Scientist: The starting design is an 85-residue minibinder against a Bacteroidota protein containing a phosphotyrosine protein phosphatase I domain.

Target: MKLNSILVISRGKASLGRMFQGYLQYFNKGDIQITVASTDIRTIHPLALDVMFEDGIELNQNLTVDFNKNILKTFDYIYILGYVAPEIIESLNGIPFEQYEITDPLKSDSYLNTLERYHTAREEIKKICIDLAGSFNLVKS

Starting binder: SAEDEAIDKTPDADLTPAQRKRKARQYYGRHLTVTLQKLDLIAADIARNAKDLGNPDNVAEIKRLQAVYAEDLAEAITLYRLKMQ

Predicted complex (target, then binder):
């Protein structure tokens, strides 16, 4: 199946969807449009920016949209990162999607532990995106 | 702005000298903002651990956080200087 448009849905607080988009976009030298929708806030968490920058990927603050059920039909495939409300899953009826469980890096503890969890989440997301890039033939210069 | 985004995505070889300087200023500015946000988070975590200095784990954590703070502060100063050149 040739994909033209992909939607990534996540909670914006942890910014997992933006990290996912960052790796997919890095591999996407073609014509696939990748959009991120947030179910809460659109501001990217500073530690998400930091760990992605360490791996050479710049995240742009202005590329996230608010989640809206009305835009779902405009996308060929949907990725959901982490937990989202069940109503969101129900709204995807008829559209192909996949959900990845990624450990939420935000917990009520220390800065250094949160940074470590962002590194772990980055590596999980990176592995998923490498596998997807192989499957969708996204890797081209 | 749309112009800023277009410059950001354009290879340096295809930019005028003025556009390259604008691109570099935007880059340093974004990373300065992120670094300042990290300093705020570290300072809050230091303050949390300082509520019980009789706990040696809290004292050790403060010392580790102070070292990270010093590194990020030096980086922020460097990014500020690069942004302003």
């Amino acid at each position: 199946m040739k994909l033209n448009s992909i939607l990534v849905i996540s909670r914006g607080k942890a910014s997992l969807g933006r990290m996912f988009q960052g790796y997919l976009q890095y591999f996407n030298k073609g014509d696939i449009q990748i959009t991120v929708a947030s179910t809460d806030i659109r501001t990217i968490h500073p530690l998400a920016l930091d760990v992605m920058f360490e791996d050479g990927i710049e995240l742009n603050q202005n590329l996230t949209v608010d989640f809206n059920k009305n835009i779902l039909k405009t996308f060929d495939y949907i990725y959901i990162l982490g937990y989202v409300a069940p109503e969101i899953i129900e709204s995807l009826n008829g559209i192909p999607f996949e959900q990845y469980e990624i450990t939420d890096p935000l917990k009520s503890d220390s800065y250094l532990n949160t940074l470590e969890r962002y590194h772990t989440a980055r590596e999980e997301i990176k592995k998923i995106c490498i596998d997807l890039a192989g499957s969708f033939n996204l890797v081209k210069s | 702005s749309a112009e800023d985004e277009a410059i950001d995505k354009t290879p340096d070889a295809d930019l005028t000298p003025a556009q390259r300087k604008r691109k570099a200023r935007q880059y340093y500015g974004r990373h300065l903002t992120v670094t300042l946000q990290k300093l705020d988070l570290i300072a809050a975590d230091i303050a949390r651990n300082a509520k019980d200095l009789g706990n040696p784990d809290n004292v050790a954590e403060i010392k580790r956080l102070q070292a990270v703070y010093a590194e990020d502060l030096a980086e922020a100063i460097t990014l500020y200087r690069l942004k302003m050149q």

How does it sit?

Colleague: Every structure and outcome here is a computed estimate, not a measurement. The binder's second helix lies across the target's Pro46, Leu49, Asp50 and Phe53, also reaching Glu58, Ser110 and Tyr111. Its third helix meets the target's Tyr111 and Leu112. Each trial makes a substitution in the incumbent, the best binder so far.

Scientist: Binder Leu41 rests against target Tyr111. Is L41V a good idea for binding?

Colleague: A bad idea; predicted binding drops. No reliable placement emerges, perhaps because valine is too short to reach the ring.

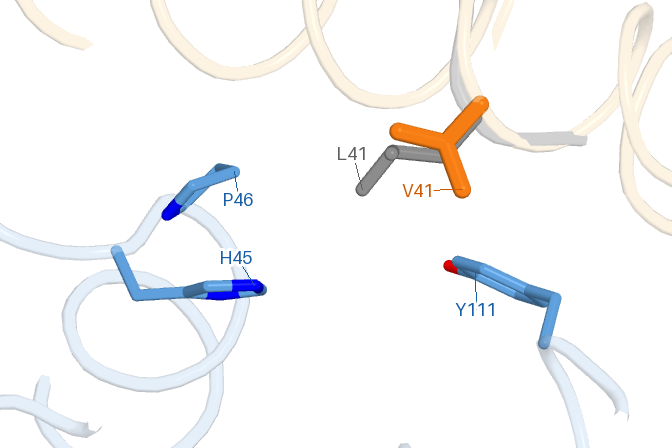
L41V overlaid on the incumbent's pose, with the old side chain gray, the new orange, and target His45, Pro46 and Tyr111 blue. Here and below, any dashes link polar atoms that lie close in one sampled model; some don't hold up in repeat predictions, and the text doesn't count them.

Scientist: Binder Asp45 touches target Ser110 and Tyr111, hydrogen-bonding to the latter's backbone. After D45E, how well does it bind?

Colleague: Less well than before, by prediction, and its position is uncertain. The extra methylene may misalign that hydrogen bond.

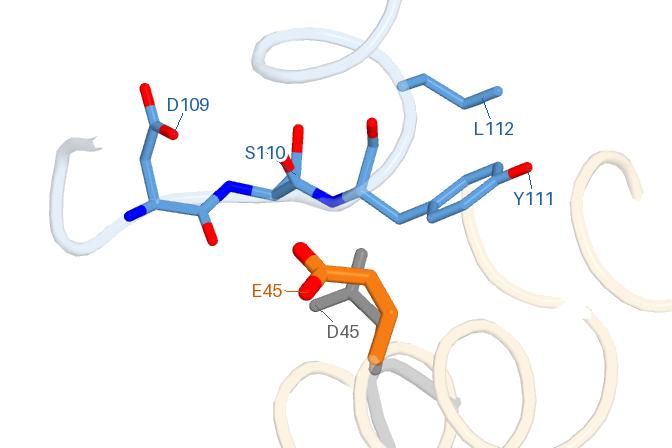
D45E overlaid near target Asp109, Ser110, Tyr111 and Leu112.

Scientist: Binder Tyr27 leans on target Phe53. Does Y27Q hold the target more firmly?

Colleague: No, less firmly in the model, with no settled arrangement. Polar glutamine probably covers the phenyl ring poorly.

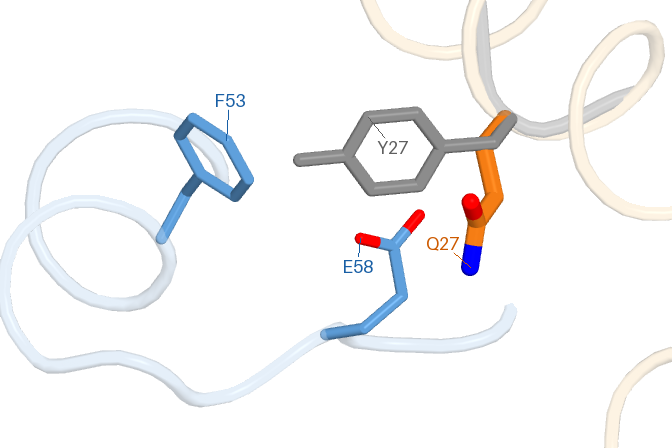
Y27Q overlaid near target Phe53 and Glu58.

Scientist: Binder Ile42 contacts target Tyr111. Describe how I42K binds compared with the incumbent.

Colleague: It is predicted to bind more weakly. Its contacts are unresolved, but putting a charge into a hydrophobic contact is probably costly.

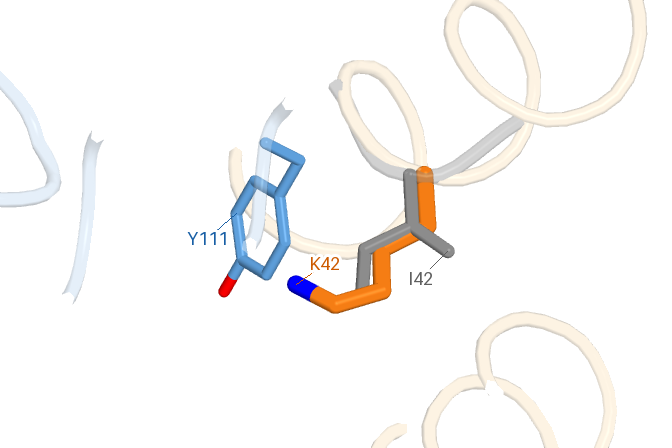
I42K overlaid near target Tyr111.

Scientist: Binder Lys38 forms a salt bridge with target Asp50. Assess whether K38I damages binding.

Colleague: It does; modelled binding suffers and the docking is unclear. Isoleucine cannot pair with a carboxylate, which likely explains the loss.

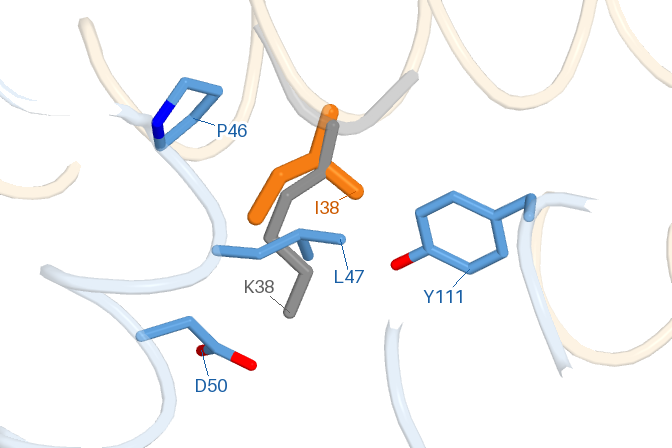
K38I overlaid near target Pro46, Leu47, Asp50 and Tyr111.

Scientist: Binder Arg48 grazes target Asp109. How does R48K alter the interaction?

Colleague: The predicted interaction is diminished, with no dependable geometry. Lysine keeps the charge, and so faint a contact hardly explains the result.

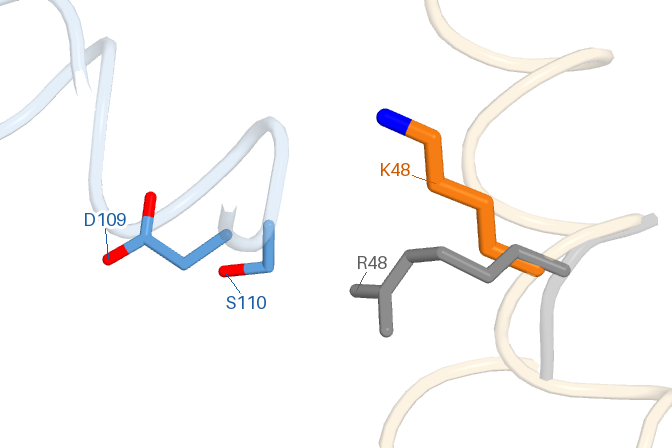
R48K overlaid near target Asp109 and Ser110.

Scientist: Binder Val34 sits against target Leu49. V34F: good idea or bad?

Colleague: Bad; computed binding falls, and the binder finds no clear seat. The ring may be too bulky this close to the target's helix.

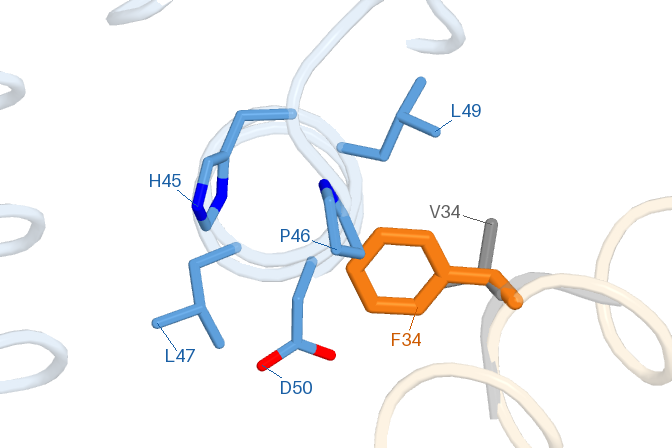
V34F overlaid near target Pro46, Leu49 and Asp50.

Scientist: On the third helix, binder Arg64 meets target Leu112. How well does R64Y bind?

Colleague: Less well, the prediction suggests, though it cannot place the variant. Arginine's flexible stem may fit against leucine better than a rigid ring does.

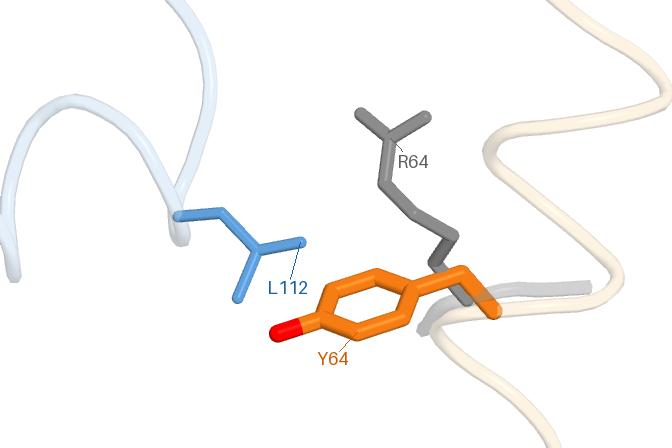
R64Y overlaid near target Leu112.

Scientist: Binder Arg30 makes a salt bridge with target Glu58. Does R30K leave the target more firmly bound?

Colleague: No, a looser hold is expected, in an uncertain orientation. Lysine may lack the reach or hydrogen-bonding geometry that this loop glutamate needs.

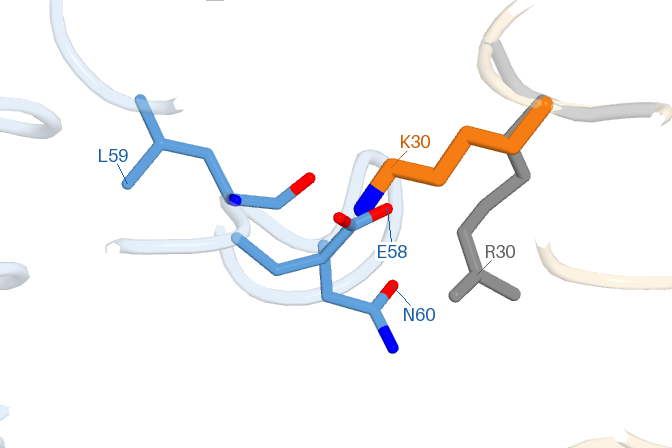
R30K overlaid near target Glu58, Leu59 and Asn60.

Scientist: Back at binder Val34, beside target Leu49, how does V34W compare with the incumbent?

Colleague: It binds more weakly in the model, without a convincing fit. As with phenylalanine, crowding is plausible.

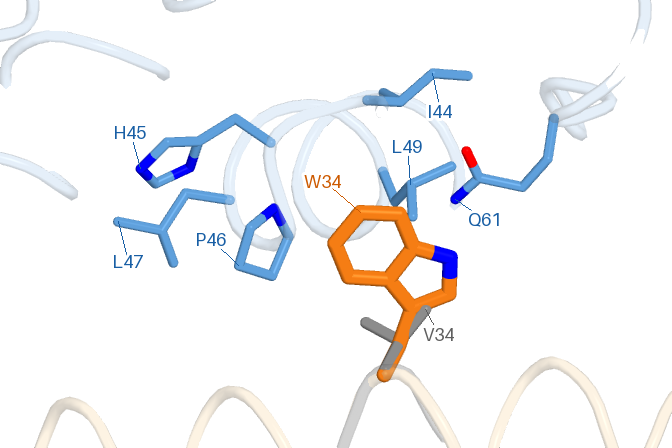
V34W overlaid near target Pro46, Leu49 and Gln61.

Scientist: Y27V replaces the binder tyrosine lying on target Phe53. Does it damage binding?

Colleague: It does; predicted binding suffers and the contacts are undetermined. Valine is hydrophobic, but perhaps too short, and its branching suits helices poorly.

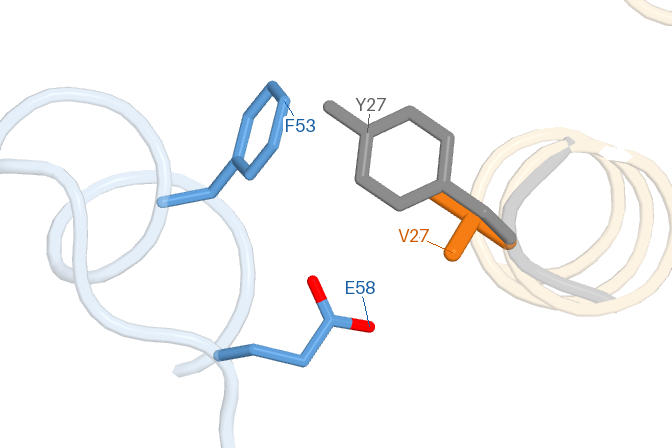
Y27V overlaid near target Phe53 and Glu58.

Scientist: L41P replaces the binder leucine against target Tyr111. How does the interaction change?

Colleague: It is expected to weaken, and no trustworthy complex results. Proline, like valine, lacks leucine's reach, and it may also kink the helix. The starting design remains the incumbent.

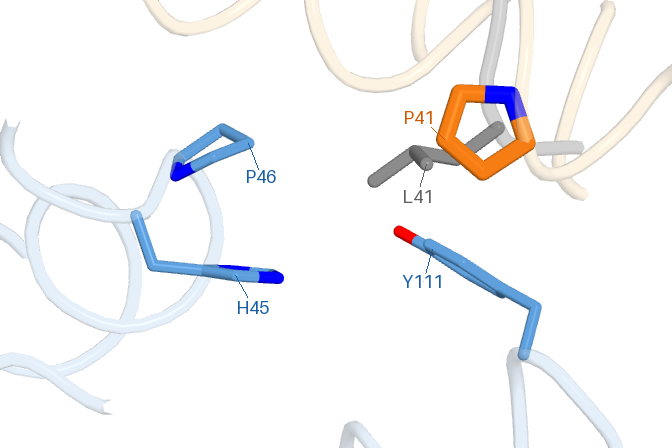
L41P overlaid near target His45, Pro46 and Tyr111.

Scientist: Binder Asp72, on the third helix, just brushes target Tyr111. Is D72E a good idea?

Colleague: A good idea: predicted affinity rises greatly, and this becomes the incumbent. Glu72 makes no lasting target contact, though binder Lys38 now also lies against target Leu47. Glutamate favors helices more than aspartate does and might steady the fold, but the contacts alone don't explain so large a gain.

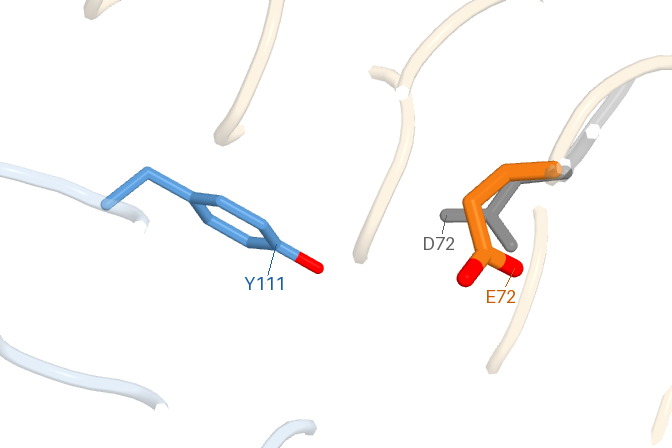
D72E shown with target Tyr111.

Scientist: In this incumbent, binder Tyr27 only skims target Glu58. After Y27L, how well does it bind?

Colleague: About as well as before, by prediction, so tyrosine stays. Leucine settles against target Glu58 and may offer nonpolar bulk that glutamine and valine lack, although those trials came before D72E.

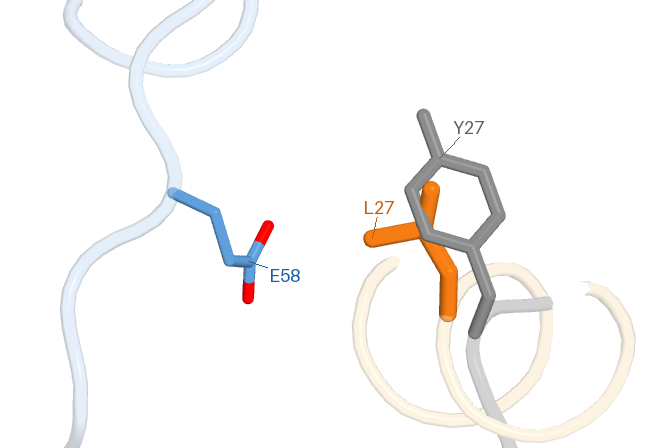
Y27L shown with target Glu58.

Scientist: Binder Arg48 now rests on target Asp109. Does R48L grip more firmly?

Colleague: No, far less firmly in the model, which loses any definite placement. This acidic loop residue probably prefers a positive partner, and the lysine trial points to arginine specifically.

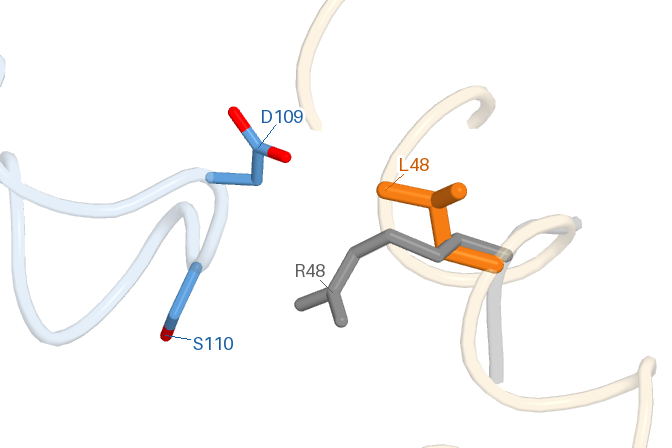
R48L overlaid near target Asp109 and Ser110.

Scientist: Binder Ile42 still contacts target Tyr111. Describe how I42M compares with the incumbent.

Colleague: It is predicted to bind far more weakly, with no assured docking, so isoleucine stays. Methionine and lysine are both long and flexible, suggesting that compact shape matters alongside hydrophobicity.

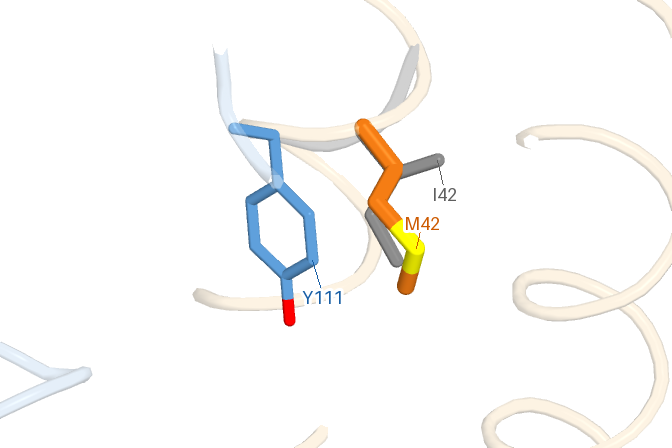
I42M overlaid near target Tyr111.

Scientist: Binder His31 lies against target Phe53. Assess whether H31R damages binding.

Colleague: It doesn't; predicted binding improves, and the substitution is kept. Arg31 also lies against target Phe53. Its positive charge may suit that ring and the target's nearby Glu58, though no new salt bridge appears.

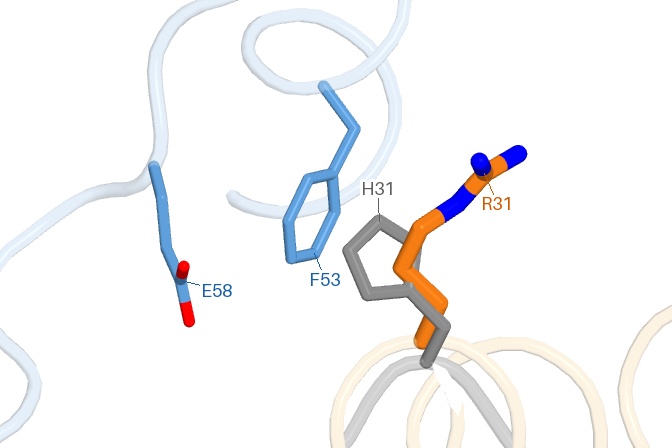
H31R shown with target Phe53 and Glu58.

Scientist: Which design is best overall?

Colleague: D72E+H31R, which has a confidently modelled interface and is predicted to bind far better than the start.

Final binder: SAEDEAIDKTPDADLTPAQRKRKARQYYGRRLTVTLQKLDLIAADIARNAKDLGNPDNVAEIKRLQAVYAEELAEAITLYRLKMQ

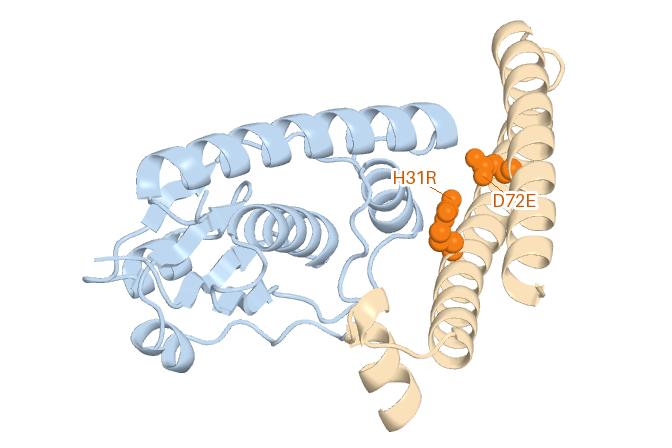
The final complex, with the target pale blue, the binder pale orange, and the D72E+H31R side chains as orange spheres.

Scientist: What does this target want from a binder?

Colleague: The predictions favor a helix with closely fitted hydrophobic side chains: a small Val34 against target Leu49, and Leu41 and Ile42 against target Tyr111. Around them, they favor binder Arg30, Lys38 and Arg48 facing target Glu58, Asp50 and Asp109 respectively, with the binder's short Asp45 accepting a hydrogen bond from the target's Tyr111 backbone.

Near target Phe53 and Glu58, they prefer arginine to histidine at binder position 31, and accept tyrosine or leucine at 27. On the binder's third helix, they favor keeping Arg64 and placing glutamate at 72, whose benefit seems indirect. Binder Gln37 and Leu65 also contact the target, but no trial probes them.

They argue against aromatics at binder positions 34 and 64, valine or proline at 41, long flexible chains at 42, and losing the charge at 38 or 48. Even substitutions that preserve charge lower predicted binding at 30, 45 and 48, so length and shape appear to matter too.